# Minibinder variants against a YdhG-like domain-containing protein

The target was a YdhG-like domain-containing protein, or possibly one domain of it. Its binding site was a largely helical surface where phenylalanines and other nonpolar residues lay among charged side chains.

Target sequence: MKFFIRKAMVKHRKFQCRKVQEKFENYPQSIKPRLLFLREFIFKVASQTAGVGDIEETLKWGEPSYVTSQTKSGSTIRIDWKKSTPNQYYIYFNCKTTLVDTFKEIYDDLFTYGGNRSLIFQKDDKLPVDELSDCIAMALTYHLTKKRR

Starting minibinder, 93 residues: MAMDFEAELRELDPETQAEVRALFPDLDDPDDFIGQFVAVQNIEGLLAEGAAGEYDEDELLEKAREQTRIFDSEEMRRIVLRAVERYFRENPR

In silico complex, binder last:
């Protein structure tokens, strides 16, 4: 029996927010694929993580933002690049959470960190996708997660 | 979970699998890894809408053209559009 493609994932894969779509269209060709990957990866992790539900994609302060507005299960994730560092791209977490401090404790120097608010990626580096999946899932369940031994 | 995205590629029709692998052949190259992942996720999303039955082929192709405008690669756009066409050819209403 062939696996059916999930209907809920489809509704969140296309751009539901015109301002976000325009932001992605205007990214430089050199970095756009990386940000498209982060976008698709966030939706994929959300669909595979219990309690998260549908993700709202919106623009906050000019940054594509991913919000658990239906379930309120997690903290907002943002992604972007900076013109001043054109070969880098970023995933941002709310600096009022303990997320990035937790990532530093678990992953140490596997990632490069921007203070207490971001992971920094180089365009040409291979991504540690299993560990990144864990980071995204922790953010999307931040308000649901209970410490286990 | 994220490690199983190749299983999703294997669930696509054989011609689509071959085209995606040919365009993005070296998964140790970040460009090819990302390209394969993004292509598969976009194709799966469109085919799920087709399977849901709310759109006929012309409507889904229009959506696929709009969705793929974001891609700078003409080859990637063609792969996605052909995958939709093959789906409807193999699953007529």

All structures and binding outcomes here were predicted by computation, and none came from an assay.

In the starting design, binder helix 3 lay across target L36, F37 and F41, while helix 4 reached target F15, F24 and E25. Each variant was made from, and compared with, the best design so far, called the template. Residues belong to the binder unless marked as the target's.

## F37I

F37I, in helix 3, was predicted to bind far worse. The binder's phenylalanine had rested against target F37, E40, F41 and K44, and with isoleucine no reliable complex emerged. A smaller, branched side chain probably could not cover this partly aromatic surface as the ring did.

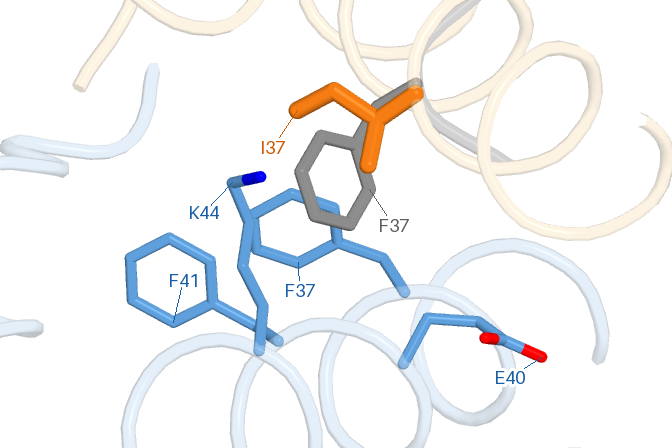
F37I overlaid on the template's pose, with the old side chain gray, the new one orange, and target F37, E40, F41 and K44 blue. Dashes in these pictures mark polar contacts in a single prediction; the text counts only contacts that most of the models share.

## F37M/E44I

Predicted affinity was far lower for F37M/E44I, both in helix 3. The binder could not be placed with confidence. Since E44 had only grazed target V10, losing the ring at position 37 was the likelier cause, with flexible methionine apparently no substitute.

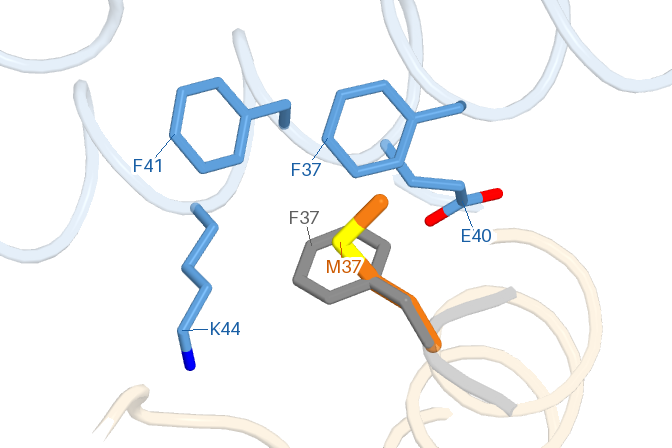
F37M overlaid on the template's pose, beside target F37, E40, F41 and K44.

## E8D/E54D/D72L

The E8D/E54D/D72L variant was predicted to bind worse. Position 8 in helix 1 kept its salt bridge to target K44, and loop position 54 had no steady partner either way. In another loop, L72 touched target Q29 and P33 but gave up the aspartate's salt bridge to target K32. That loss may have outweighed the new contacts, including one between M1 and target D130.

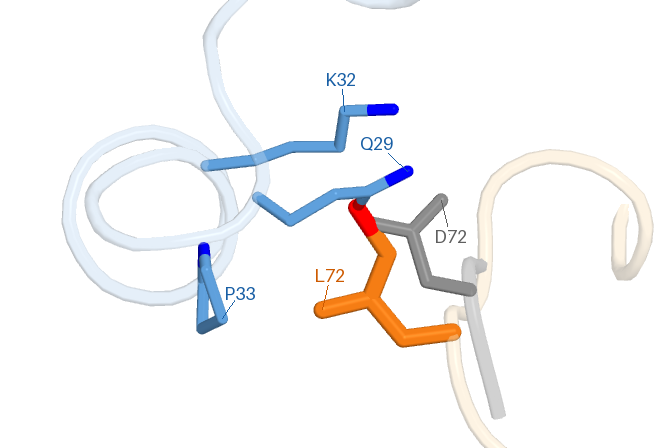
D72L with target Q29, K32 and P33.

## Q41F/G45Y/I70V

With Q41F/G45Y/I70V, predicted affinity fell sharply, and the binder's placement became uncertain. In helix 3, Q41 had hydrogen-bonded to target R13 and G45 had skimmed target V10. In helix 4, I70 had sat among target F15, F24, E25 and L36. Phenylalanine cannot make glutamine's hydrogen bond, and two new rings may have crowded the interface, but no mutation was isolated.

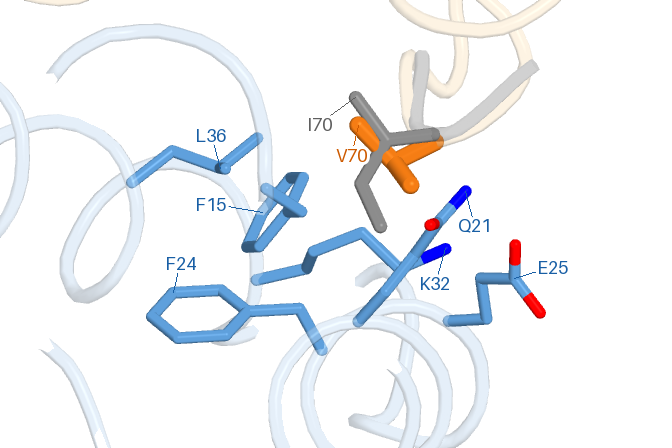
I70V overlaid on the template's pose, near target F15, F24, E25 and L36.

## V38S

V38S alone was predicted to bind much worse. This helix 3 valine had leaned on target L36 and F37, whereas serine yielded no dependable bound structure. A small hydroxyl side chain probably suited those nonpolar neighbours poorly.

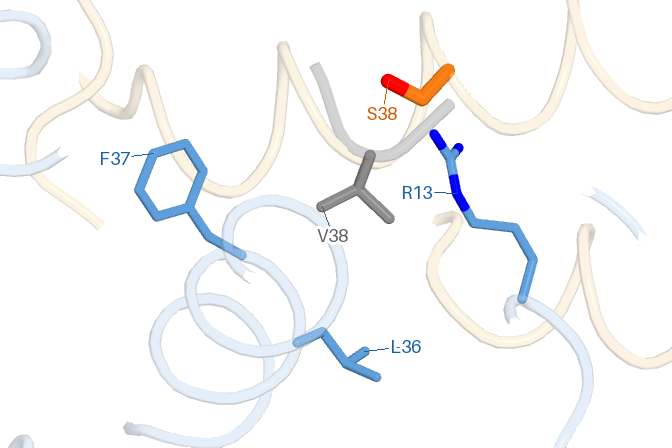
V38S overlaid on the template's pose, with target R13, L36 and F37.

## E8W/E44A/R69L

E8W/E44A/R69L gave far lower predicted affinity and no convincing complex. It removed the charges behind two salt bridges, E8 to target K44 and, in helix 4, R69 to target E25. These losses plausibly mattered more than the faint contact of E44 with target V10.

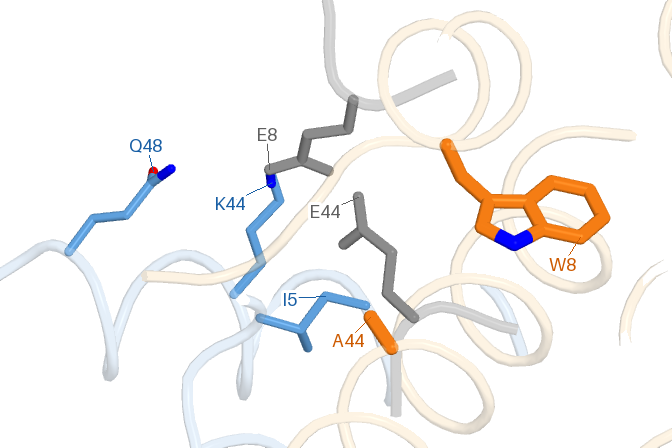
E44A and E8W overlaid on the template's pose, with target I5, K44 and Q48.

## E8D/K63V

The E8D/K63V variant was predicted to bind better and became the template. D8 preserved the salt bridge to target K44. In helix 4, K63 had held a positive charge close to target K14, while valine made no steady contact, and loop residue Y55 gained a hydrogen bond to that same lysine. Relief of charge repulsion was the likeliest explanation, although K63V was not tried alone.

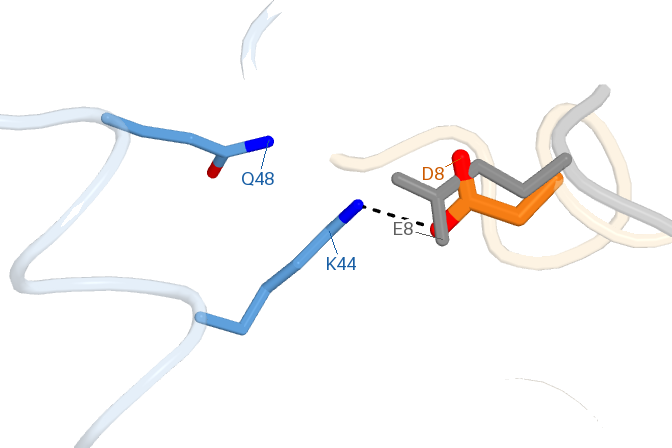
E8D with target K44 and Q48.

## E44I

E44I raised predicted affinity and was carried forward. In this template, position 44 lay against target M9 both before and after the mutation, so isoleucine probably offered the methionine a better nonpolar partner. The result also pointed to F37M as the liability in F37M/E44I.

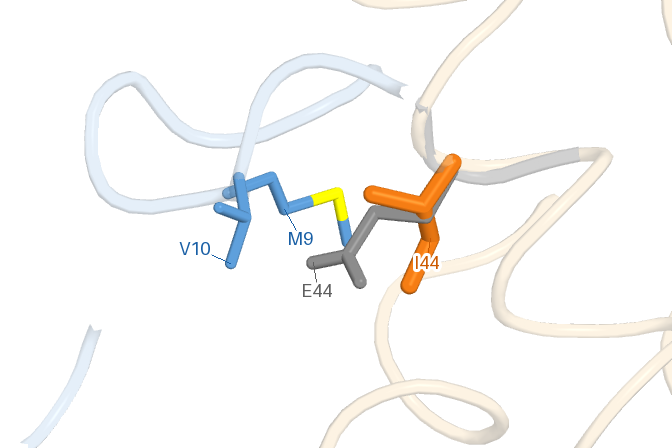
E44I with target M9 and V10.

## D8E/E11L/V38S

Predicted affinity dropped steeply with D8E/E11L/V38S, and no reliable pose remained. D8 had paired with target K44, while E11, also in helix 1, had touched target M9 and formed a salt bridge with target R6. V38S had already been damaging alone, so disturbing the contact with target L36 and F37 may have been enough.

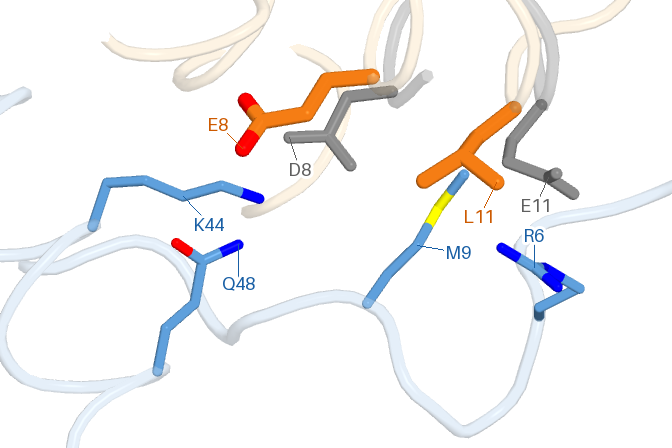
E11L and D8E overlaid on the template's pose, near target R6, M9, K44 and Q48.

## F5I/E11D/I70V

For F5I/E11D/I70V, predicted affinity was higher, making it the next template. V70 kept isoleucine's contacts, including the backbone hydrogen bond to target K32. Loop residue I5 only brushed target F41 and V129, where phenylalanine had packed. D11 lost glutamate's contacts with target R6 and M9, and P30 left target D125.

Elsewhere, hydrogen bonds appeared from Q41 to target R13, from the E66 backbone to target Q21, and from Q67 to the backbone of target F15. The smaller side chains may have let the binder settle differently, but no single mutation could be credited.

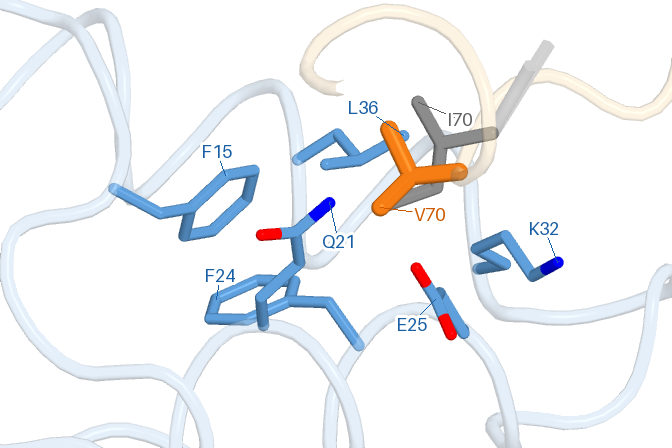
I70V with target F15, Q21, F24, E25, K32 and L36.

## E66T/V70W

E66T/V70W, both in helix 4, was predicted to bind far worse. T66 lost the hydrogen bond to target Q21. W70 no longer touched target F24, and its backbone hydrogen bond moved from target K32 to target Q29. In helix 3, V38 parted from target L36 and N42 lost its hydrogen bond to target E40. The bulky tryptophan may have displaced the binder, and gains such as a salt bridge from D11 to target R6 did not compensate.

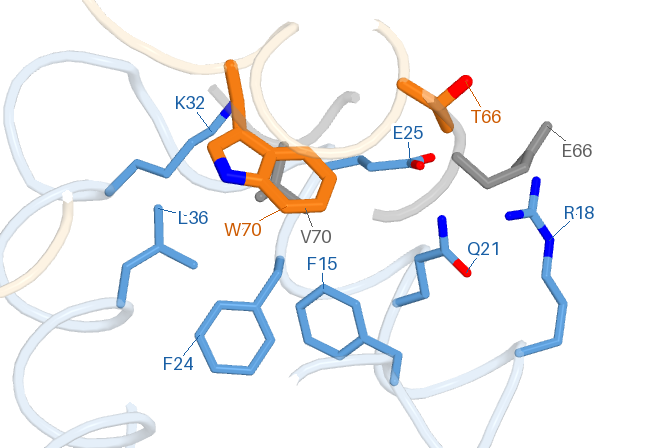
V70W and E66T with target F15, Q21, F24, E25, K32 and L36.

## L12E/E54Q/N91Q

The loop mutations L12E/E54Q/N91Q lowered predicted affinity greatly and left the binding mode unresolved. L12 had only grazed target I5, and the other two positions had no steady partners, so the contacts did not explain this result.

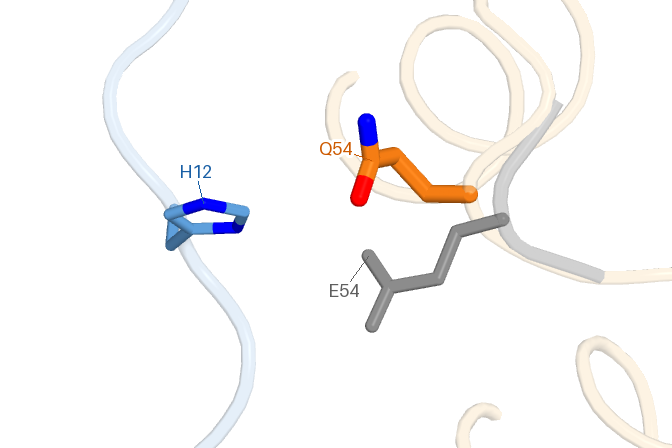
E54Q overlaid on the template's pose, near target H12.

## M1L

M1L left predicted affinity essentially unchanged, and the template was retained. Either side chain made only glancing contact around target D130 and D134, consistent with a chain end that contributed little.

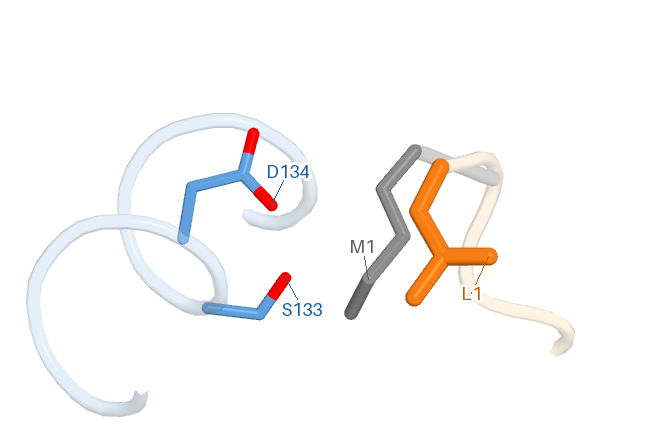
M1L with target S133 and D134.

## M1L/I5E/I34L

The combination M1L/I5E/I34L was predicted to bind much worse, with no trustworthy placement. In helix 3, I34 had fitted against target P33, R34 and F37, where leucine's different branching may have been awkward. Alternatively, I5E may have put an unwelcome charge near the nonpolar target residues F41 and V129.

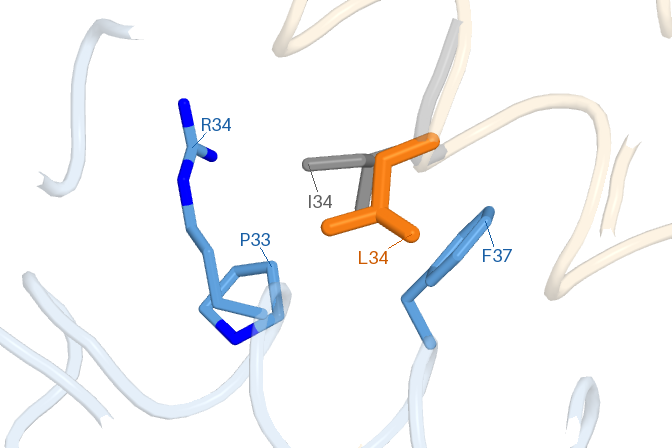
I34L overlaid on the template's pose, beside target P33, R34 and F37.

## D11E/I34A/Q67D

Far lower predicted affinity followed D11E/I34A/Q67D, and the complex was poorly defined. D11 had scarcely reached target F4 and I5, making the other mutations likelier causes. Alanine removed most of the packing surface at position 34. In helix 4, aspartate was shorter than Q67 and lacked the amide that could bond to the backbone of target F15.

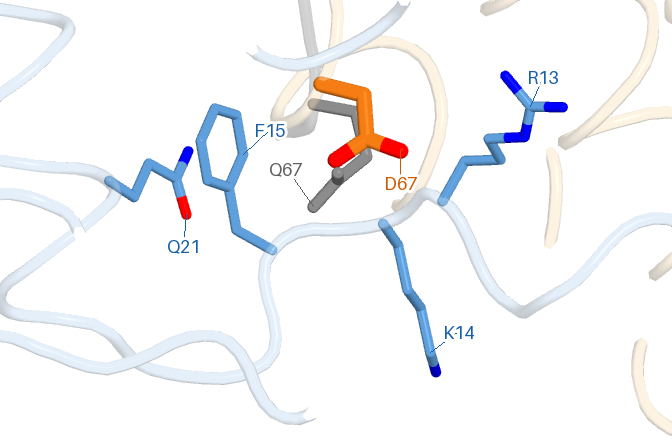
Q67D overlaid on the template's pose, near target R13, K14, F15 and Q21.

## R10Q/D31Q/Q67D

R10Q/D31Q/Q67D was predicted to bind far worse and could not be positioned reliably. R10 in helix 1 had no steady target contact, but D31 in helix 3 had formed a salt bridge with target R34, and Q67 had engaged target K14 and F15. Losing either interaction could have accounted for the drop.

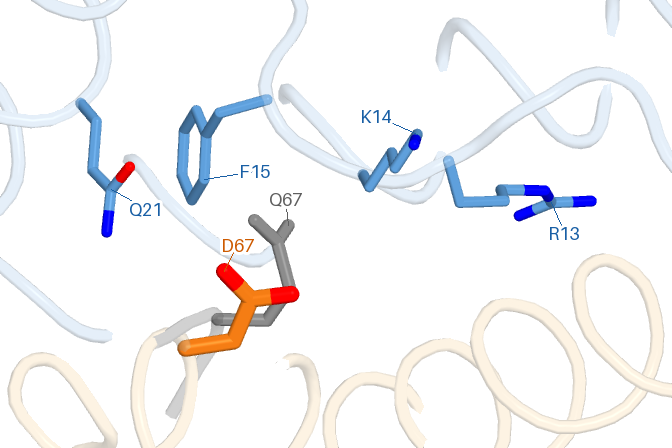
Q67D overlaid on the template's pose, with target R13, K14, F15 and Q21.

## F5I/E8D/E11D/E44I/K63V/I70V

The best design overall carried these six mutations. It was predicted to bind far better than the starting design, with a confidently modelled interface.

Final sequence: MAMDIEADLRDLDPETQAEVRALFPDLDDPDDFIGQFVAVQNIIGLLAEGAAGEYDEDELLEVAREQTRVFDSEEMRRIVLRAVERYFRENPR

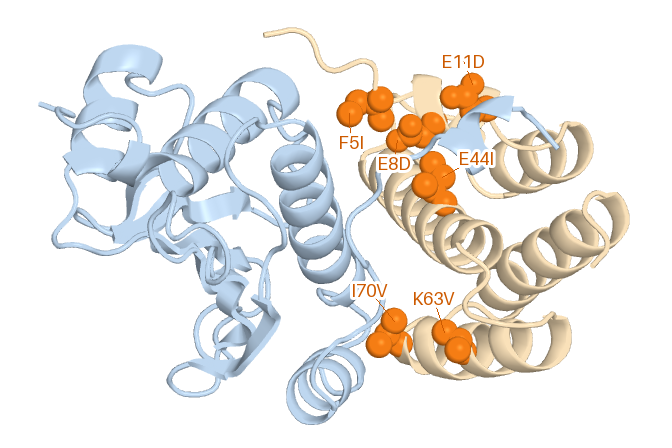
The whole final complex, with the target pale blue, the binder pale orange, and side chains that differ from the start as orange spheres.

## What the target wants from a binder

The predictions favored a nonpolar face on helix 3, with F33, I34, F37 and V38 covering the patch around target L36, F37 and F41. Single mutations gave the clearest support for an aromatic ring at 37, valine over serine at 38, and isoleucine over glutamate at 44. On helix 4, valine or isoleucine at 70 fitted among target F15, F24 and L36.

Around this core, the favored design paired D8, D28, D31 and D72 with target K44, K126, R34 and K32, respectively, and R69 with target E25. The amide residues Q41, N42 and Q67 supplied hydrogen bonds. The evidence for these polar positions came from modelled contacts and combined mutations, so it was less direct.

The predictions argued against removing the ring at 37 or making position 38 polar. More tentatively, they disfavored reshaping I34, placing a large ring at 70, keeping a positive charge at 63 beside target K14, and giving up the salt bridges at 8, 31, 69 and 72.